Target, an SRCR domain-containing protein from *Strongyloidea*: MKVSNVQVYGSAYWDEYETCKGDGDYGNRSLVCDPSHRLADTTTTKLTDMLRKLQRRIGCECVDGCRREDGRDEFIGLLHVTNTKNTDDLKTDMEKEYSDAKLGNVTCDHGLLLVYLKDTQKVCEL

Starting binder, a 90-residue minibinder: MTEEEKIEIAKRALARLINGDPSVGREETEYQLDEDIRILEEILKDKDLSPKARRIINILKEILQEAKEKGLVYSEKEAEEYRKEKGISN

The binding site on the target mixed greasy and charged surface. One part was helical and ran from Asp41 to Arg57, with Leu47, Met50, Leu51 and Leu54 offering greasy contacts among Lys46, Asp49, Lys53 and Arg57. Another was built from strands, with Leu112, Leu114, Tyr116 and the stretch from Gln121 to Leu126. The loop at Asp109, His110 and Gly111 added exposed backbone.

The starting binder met this site mainly with two helices. From helix 1, Lys11 and Leu14 packed against the target's Val123, and Ile18 against Leu39, Leu47 and Tyr116. From helix 3, Arg55 hydrogen-bonded to the backbone of His110, Leu60 packed on Leu114, and Ile63 sat against Leu51 and Leu54. Every structure and outcome below was computed; the changes in binding are predictions, and none was measured.

## Variant 1: Leu14Phe + Glu62Ile + Ile63Leu

Leu14, on helix 1, packed on the target's Val123. On helix 3, Glu62 formed a salt bridge with Arg57 and lay against Leu54 and Ile58, while Ile63 packed on Leu51 and Leu54. The three mutations together were favored by the calculation, and the variant became the working design. Phe14 now reached Leu47 and Leu114 as well as Val123, and Leu63 added Met50. Ile62 gave up the salt bridge but still packed on Leu54 and Arg57. A likely reason is the larger greasy contact, though nothing here separates the three mutations.

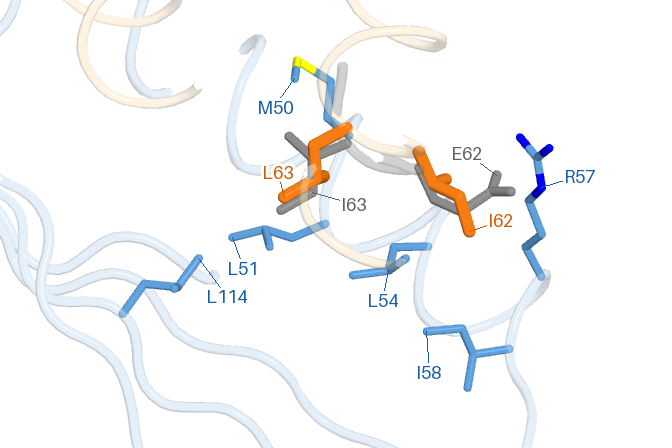
Close-up of Ile63Leu and Glu62Ile, with the old side chains in gray, the new ones in orange and target residues including Met50, Leu51, Leu54 and Arg57 in blue. Each close-up shows one of several predicted models, with close polar atoms joined by dashes; the discussion ignores those that don't recur across predictions.

## Variant 2: Lys52Arg + Arg55Leu + Gln65Glu

All three positions lie on helix 3. Lys52 had no steady contact, Arg55 hydrogen-bonded to the backbone of the target's His110 and Gly111, and Gln65 only grazed Arg57. The calculation rated this variant level with the working design, which stayed in place. Arg52 picked up hydrogen bonds to the backbone of Asp109, Gly111 and Leu126, and Glu65 formed a salt bridge with Arg57, but Leu55 made only slight contact with Ile58. One arginine's polar contacts may simply have stood in for the other's.

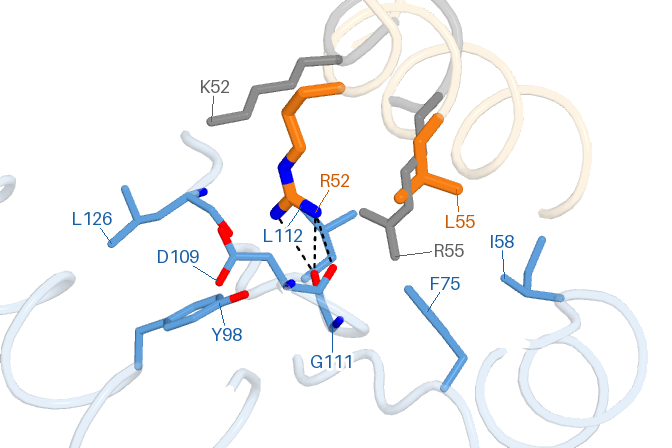
Close-up of Arg55Leu and Lys52Arg beside the target's Ile58, Phe75, Asp109, Gly111 and Leu126.

## Variant 3: Ile18Val + Ile56His + Glu66Phe + Glu69Trp

Ile18 packed on the target's Leu39, Leu47 and Tyr116, Ile56 on Glu125, and Glu66 on Met50; Glu69 had no steady contact. The calculation found no clear difference, so the working design was kept. Val18 held all three of its neighbors. His56 gained a hydrogen bond to Glu125 and contact with Leu112, and Phe66 spread onto Lys53 and Leu54, while Trp69 found nothing. Elsewhere, Lys11 lost a salt bridge with Glu125 and Asn19 a hydrogen bond to Lys118, which may have offset the added packing.

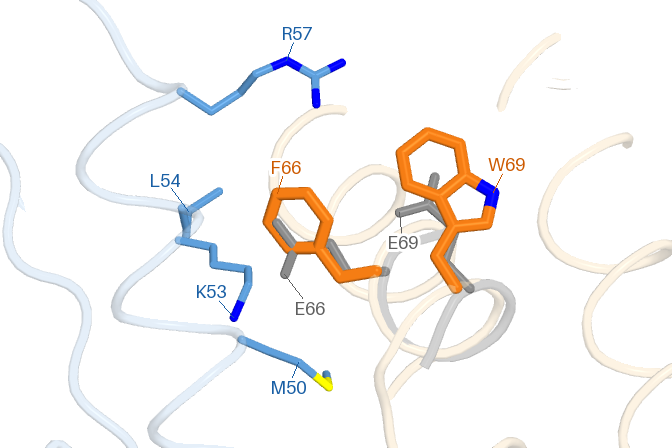
Close-up of Glu66Phe and Glu69Trp near the target's Met50, Lys53, Leu54 and Arg57.

## Variant 4: Phe14Trp + Ile59Leu + Tyr82His + Lys86His

Phe14 packed on the target's Leu47, Leu114 and Val123, and Ile59, on helix 3, on Leu54, Ile58 and Leu112. Tyr82 and Lys86, on helix 4, had no steady contact. The combination was disfavored by the calculation and was not carried forward. Yet Trp14 and Leu59 kept every one of those neighbors, and His82 even gained Ala40. The binder's Arg83 did come close to Lys118, a repulsive pairing of like charges, but the contacts do not really explain the result.

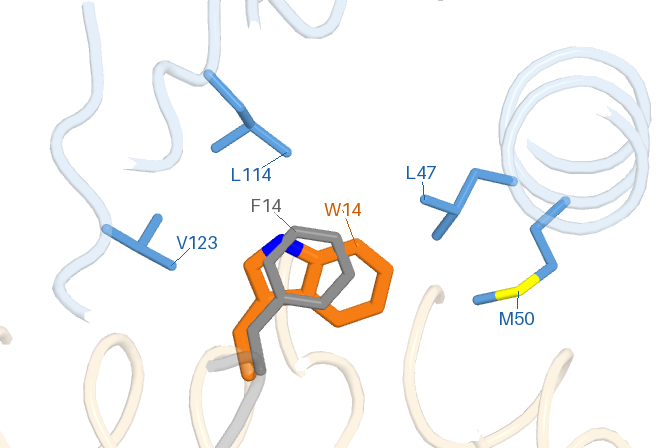
Close-up of Phe14Trp with the target's Leu47, Met50, Leu114 and Val123.

## Variant 5: Leu63Met + Glu66Asp + Glu78Asp

Leu63 packed on the target's Met50, Leu51 and Leu54, and Glu66 on Met50. Glu78, on helix 4, hydrogen-bonded to the backbone of Ala40. This variant was neither favored nor disfavored, and the working design stood. Met63 touched the same three residues and Asp66 stayed on Met50, while the shorter Asp78 lost its hydrogen bond and had only slight contact with Ala40. Methionine is greasy and close to leucine in size, which probably explains why the packing at 63 survived.

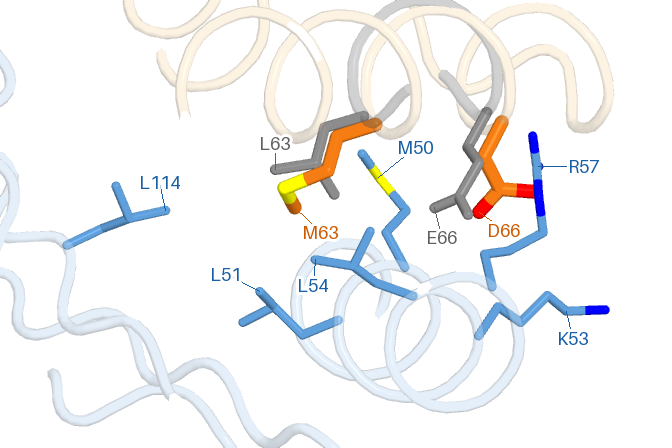
Close-up of Leu63Met and Glu66Asp around the target's Met50, Leu51, Lys53, Leu54 and Arg57.

## Variant 6: Ile62Leu + Glu78Gln + Lys86Pro

Ile62 packed on the target's Leu54 and Arg57, Glu78 hydrogen-bonded to the backbone of Ala40, and Lys86 touched nothing steadily. Again the calculation saw no real change, and the working design was retained. Leu62 kept Leu54 but let go of Arg57; Gln78 and Pro86 had no steady contact. Ile59 exchanged Leu54 for Phe75. Leucine and isoleucine are equally greasy, so a near-even trade at 62 is plausible.

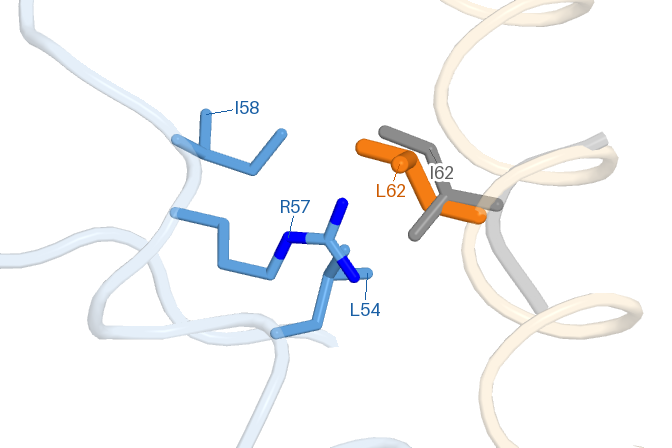
Close-up of Ile62Leu with the target's Leu54, Arg57 and Ile58.

## Variant 7: Arg55Leu + Ser75Val + Lys86His

Arg55 hydrogen-bonded to the backbone of the target's His110 and Gly111. Ser75, in the loop before helix 4, had slight contact with Ala40 and Thr43, and Lys86 had none that was steady. The variant was strongly disfavored by the calculation and was dropped. Leu55 made only marginal contact with Phe75, Val75 and His86 made no steady contact, and the whole binder shifted, costing Phe14 its place on Leu114. Leucine cannot replace arginine's hydrogen bonds, and here, unlike in the variant that paired Arg55Leu with Lys52Arg, no new arginine made up for them. That may be the cause, though the other two mutations cannot be excluded.

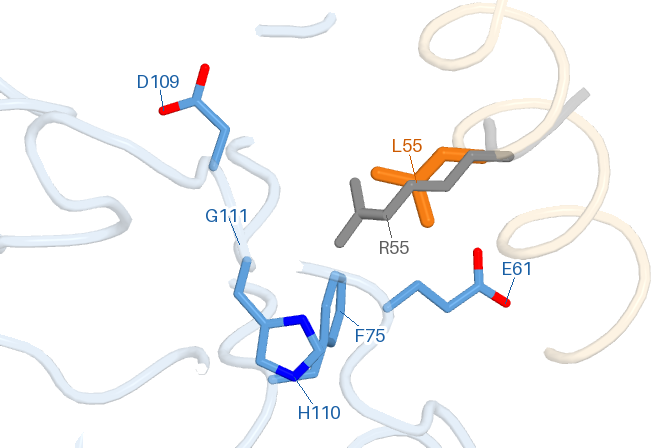
Close-up of Arg55Leu near the target's Glu61, Phe75, Asp109, His110 and Gly111.

## Variant 8: Arg55Pro + Leu63Ile + Glu66Leu + Tyr74Lys

Arg55 held the backbone of the target's His110 and Gly111, Leu63 packed on Met50, Leu51 and Leu54, Glu66 lay on Met50, and Tyr74 brushed Thr43. This set was strongly disfavored, and the working design continued unchanged. The model could not place the variant reliably on the target, so no new contacts can be read. Proline fits poorly inside a helix, which may have contributed, but four mutations came together and none can be singled out.

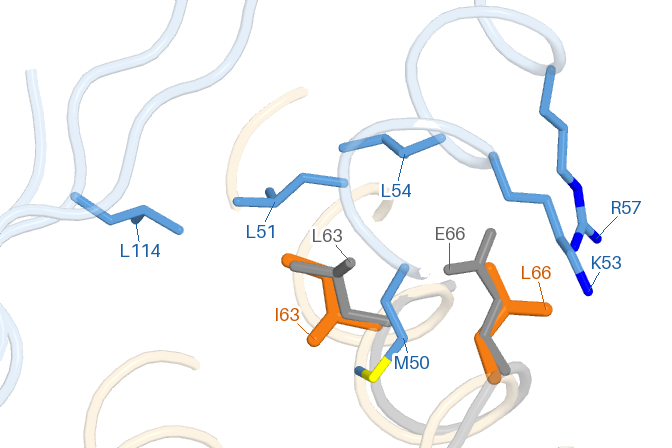
Close-up of Leu63Ile and Glu66Leu, with the variant laid onto the earlier design's pose, beside the target's Met50, Leu51, Lys53, Leu54 and Arg57.

## Variant 9: Asn19Thr + Lys52Arg + Arg55Leu + Ile59Ser

Asn19, at the end of helix 1, hydrogen-bonded to the target's Lys118 and packed on Gln121. Lys52 had no steady contact, Arg55 held the backbone of His110 and Gly111, and Ile59 packed on Leu54, Ile58 and Leu112. The variant was favored by the calculation and became the new working design. Arg52 now hydrogen-bonded to the backbone of Asp109, Gly111 and Leu126 and formed a salt bridge with Asp109. Leu55 packed on Ile58 and Phe75, Thr19 hydrogen-bonded to Tyr116, and Ser59 kept only Leu54. Arg52 probably took over the polar role of Arg55, freeing 55 for greasy contact. The same exchange had been neutral alongside Gln65Glu, so it cannot claim the whole gain.

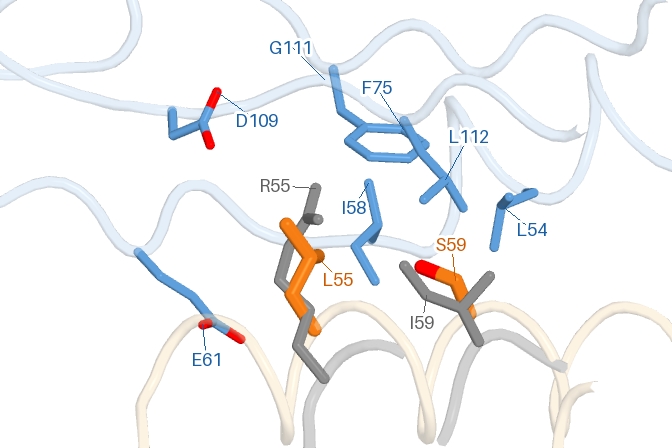
Close-up of Arg55Leu and Ile59Ser with the target's Leu54, Ile58, Phe75, Asp109, Gly111 and Leu112.

## Variant 10: Ile18Leu + Gly20Ser + Lys77Glu

Ile18 now packed on the target's Leu39 and Tyr116, while Gly20 and Lys77 had no steady contact. The calculation placed this variant on a par with the working design, which was not replaced. Leu18 kept Tyr116 and swapped Leu39 for Leu47; Ser20 and Glu77 still touched nothing steadily. Ala15 lost its packing on Lys122 and Val123. Exchanging one greasy side chain for another of the same size probably mattered little.

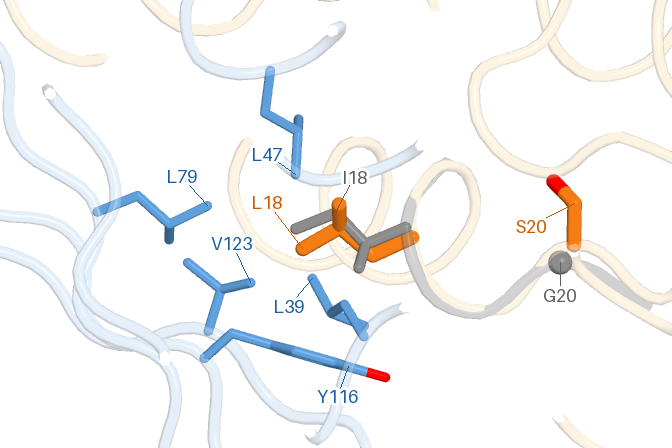
Close-up of Ile18Leu and Gly20Ser near the target's Leu39, Leu47, Leu79, Tyr116 and Val123.

## Variant 11: Leu63Phe + Gln65Phe + Tyr82Phe

Leu63 packed on the target's Met50, Leu51 and Leu54, Gln65 hydrogen-bonded to Arg57, and Tyr82 lay on Ala40. Together the mutations were disfavored by the calculation, and the working design was kept. Phe63 held its three neighbors and Phe82 added Leu39, but Phe65 had no steady contact. Arg52 also lost its salt bridge with Asp109. Phenylalanine's side chain cannot hydrogen-bond to Arg57 as glutamine's did, a plausible part of the loss.

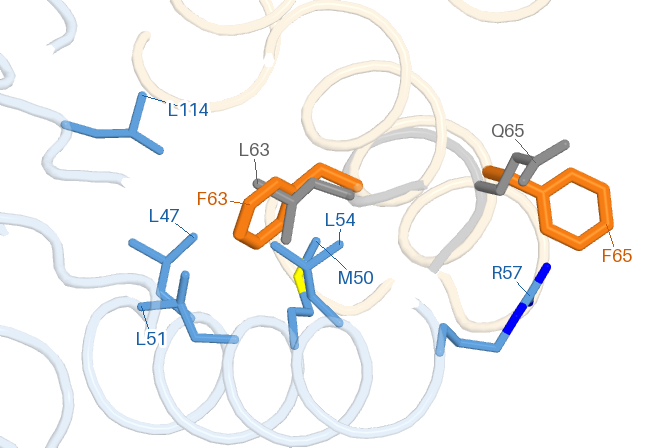
Close-up of Leu63Phe and Gln65Phe around the target's Leu47, Met50, Leu51, Leu54 and Arg57.

## Variant 12: Arg52Ala + Ser59Asn + Tyr82Trp

Arg52 carried the hydrogen bonds to the backbone of Asp109, Gly111 and Leu126 and the salt bridge with Asp109. Ser59 packed on the target's Leu54, and Tyr82 on Ala40. This variant was disfavored and went no further. Ala52 and Trp82 had no steady contact, Asn59 stayed on Leu54, and the binder shifted, losing Leu55's contact with Phe75 and Gln65's hydrogen bond to Arg57. Alanine has neither the charge nor the polar reach of arginine, which is a likely contributor.

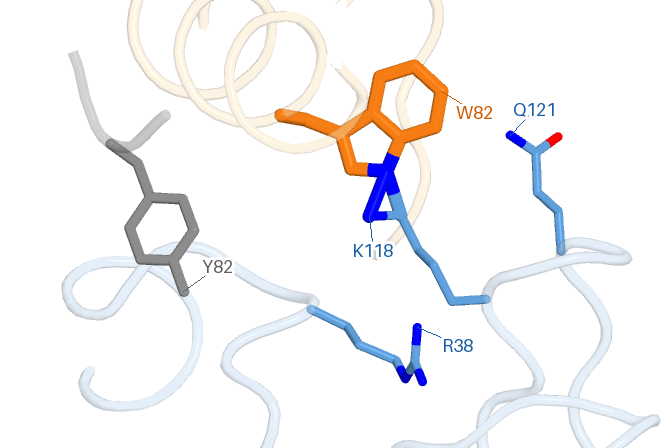
Close-up of Tyr82Trp, with the old binder laid onto the new pose, near the target's Arg38, Lys118 and Gln121.

## Variant 13: Phe14Met + Glu78Thr + Tyr82Trp

Phe14 packed on the target's Leu114 and Val123, Tyr82 on Ala40, and Glu78 on nothing steady. The calculation rated the variant about equal to the working design, which remained. Met14 kept Val123 but not Leu114, and neither Thr78 nor Trp82 had a steady contact. The binder's Glu69 gained a salt bridge with Arg57. Methionine is still greasy, which may be enough at position 14.

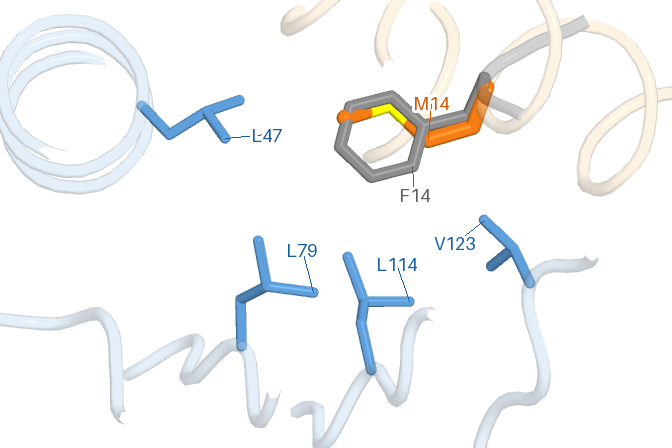
Close-up of Phe14Met with the target's Leu47, Leu79, Leu114 and Val123.

## Variant 14: Lys11Arg + Lys70Ile + Leu72Ile + Tyr82Phe

Lys11 packed on the target's Val123, Cys124 and Glu125. Lys70, at the end of helix 3, sat near the like-charged Lys53, Leu72 packed on Lys46 and Met50, and Tyr82 on Ala40. No meaningful change was predicted, and the working design held. Arg11 formed a salt bridge with Glu125, and Ile70 packed on Lys46 and Met50. Against that, Ile72 kept only slight contact with Lys46 and Phe82 had none that was steady. Gains and losses may have canceled.

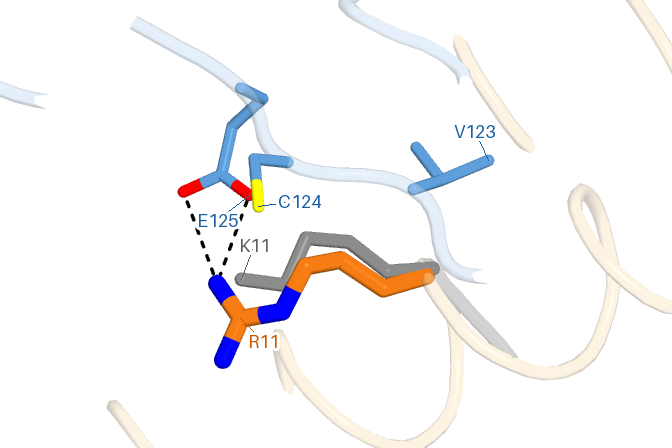
Close-up of Lys11Arg beside the target's Val123, Cys124 and Glu125.

## Variant 15: Thr19Leu + Arg52Lys + Ser59Ile + Ser75Thr

Thr19 hydrogen-bonded to the target's Tyr116 and packed on Gln121. Arg52 held Asp109 and the backbone of Asp109, Gly111 and Leu126, Ser59 packed on Leu54, and Ser75 had no steady contact. The variant was strongly disfavored by the calculation and was set aside. Lys52 kept the salt bridge but hydrogen-bonded only to the backbone of Gly111. Leu19 kept only Gln121, while Ile59 regained Ile58 and Leu112. Lost hydrogen bonds at 19 and 52 are a reasonable suspicion, but the size of the drop is not fully explained.

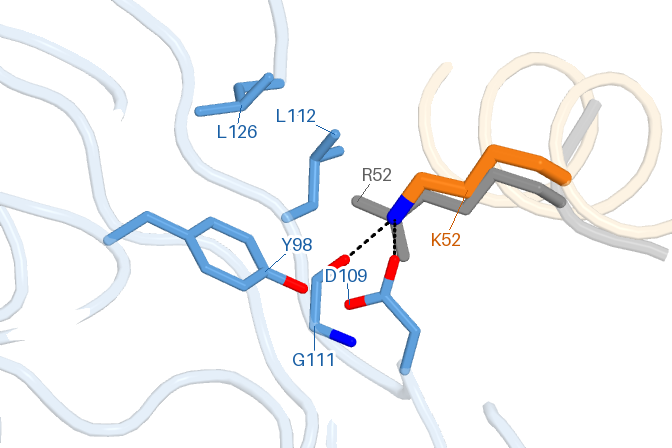
Close-up of Arg52Lys near the target's Tyr98, Asp109, Gly111, Leu112 and Leu126.

## Variant 16: Phe14His + Arg52Gln + Leu60Gln

Phe14 packed on the target's Leu114 and Val123, Arg52 held Asp109 and the nearby backbone, and Leu60 packed on Leu114. This combination, too, was strongly disfavored, leaving the working design as it was. His14 kept only Leu114, Gln52 had no steady contact, and Gln60 exchanged Leu114 for a hydrogen bond to Glu125. Lys11 also came away from Val123. More polar side chains probably suited the greasy surface at Leu114 and Val123 less well, and the charge facing Asp109 was gone.

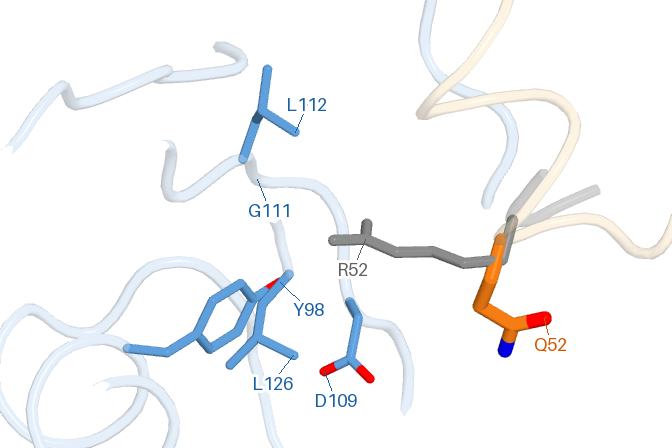
Close-up of Arg52Gln with the target's Tyr98, Asp109, Gly111, Leu112 and Leu126.

## Variant 17: Phe14Gln + Ile18Ser + Ser59Phe + Leu63Met

Phe14 packed on the target's Leu114 and Val123, Ile18 on Leu39 and Tyr116, Ser59 on Leu54, and Leu63 on Met50, Leu51 and Leu54. The calculation strongly disfavored the set, and it was not adopted. Gln14 retained only slight contact with Val123, and Ser18 kept Tyr116 alone. Phe59 packed on Leu51, Leu54 and Leu114, Met63 moved to Leu47 and Met50, and the binder shifted. Putting polar side chains at 14 and 18, against greasy surface, is the likeliest weakness.

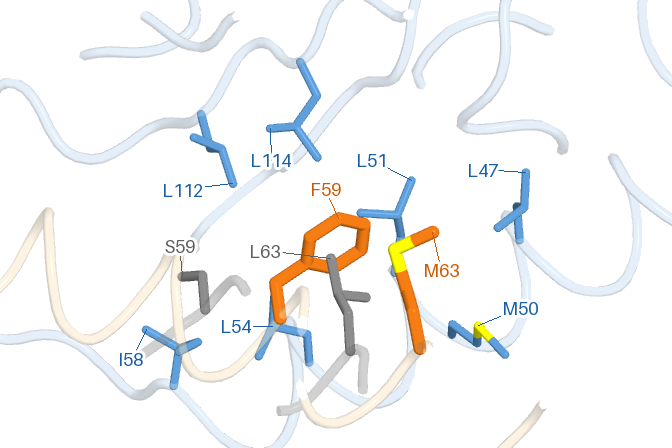
Close-up of Ser59Phe and Leu63Met among the target's Leu47, Met50, Leu51, Leu54, Ile58, Leu112 and Leu114.

## Variant 18: Lys11Tyr + Glu78Gln + Tyr82Met + Lys86Leu

Lys11 packed on the target's Val123, Cys124 and Glu125, Tyr82 on Ala40, and Lys86 formed a salt bridge with Asp41; Glu78 had no steady contact. The variant was disfavored by the calculation, and the working design stayed. Tyr11 kept all three neighbors, but Gln78, Met82 and Leu86 had no steady contact. Arg52 lost its hydrogen bond to the backbone of Leu126. Uncharged Leu86 could not pair with Asp41, which may account for part of the result.

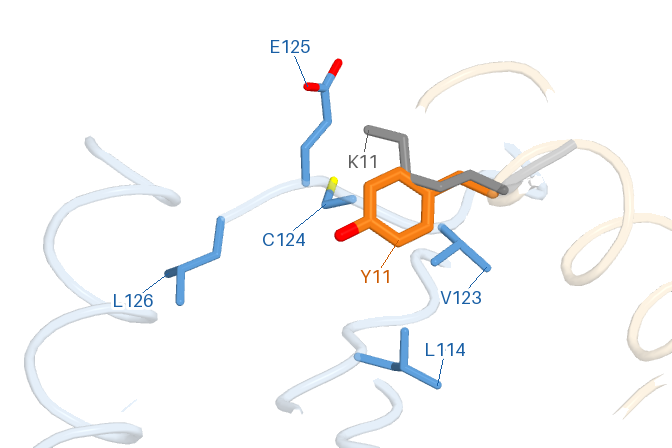
Close-up of Lys11Tyr near the target's Leu114, Val123, Cys124, Glu125 and Leu126.

## The final design and what this target wants

The best design overall was the one that arose from Asn19Thr + Lys52Arg + Arg55Leu + Ile59Ser, built on Leu14Phe + Glu62Ile + Ile63Leu. It was favored over the starting binder, and its pose was predicted with confidence.

Final design: MTEEEKIEIAKRAFARLITGDPSVGREETEYQLDEDIRILEEILKDKDLSPRARLIINSLKILLQEAKEKGLVYSEKEAEEYRKEKGISN

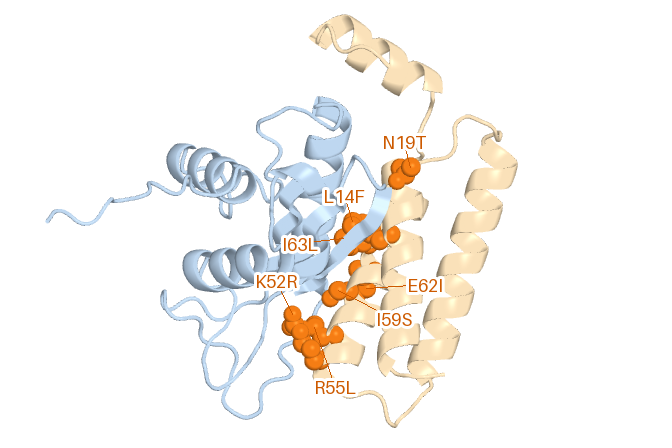
The whole final complex, with the target in pale blue, the binder in pale orange and the side chains that differ from the start as orange spheres.

The predictions favor a greasy core on two binder helices. Position 14, facing Leu114 and Val123, did well with phenylalanine and tolerated methionine; the variants carrying tryptophan, histidine or glutamine there all fared worse. Position 18 accepted isoleucine, valine or leucine, while serine appeared only in a strongly disfavored set. On helix 3, leucine at 60 and 63 and isoleucine or leucine at 62 suited the surface around Leu114, Met50, Leu51 and Leu54. Methionine at 63 was neutral in one variant and part of a poor one in another.

Beside that core, the predictions favor arginine at 52, reaching Asp109 and the nearby backbone. Alanine, glutamine and lysine each came with a loss, though always in company. Leucine at 55 looked acceptable only when Arg52 was present. Threonine at 19 and serine at 59 belong to the best design, but neither was tested alone. Glutamine or glutamate at 65 can engage Arg57, and a positive charge at 11 sits well near Glu125.

What to avoid, on this evidence, is polar side chains against the Leu114 and Val123 surface, and removing the arginine at 55 without supplying one at 52. Position 82 seems forgiving, since phenylalanine and tryptophan each appeared in a neutral variant. Because mutations were always tested in groups, single changes at 14, 19, 52 and 59 would teach the most next.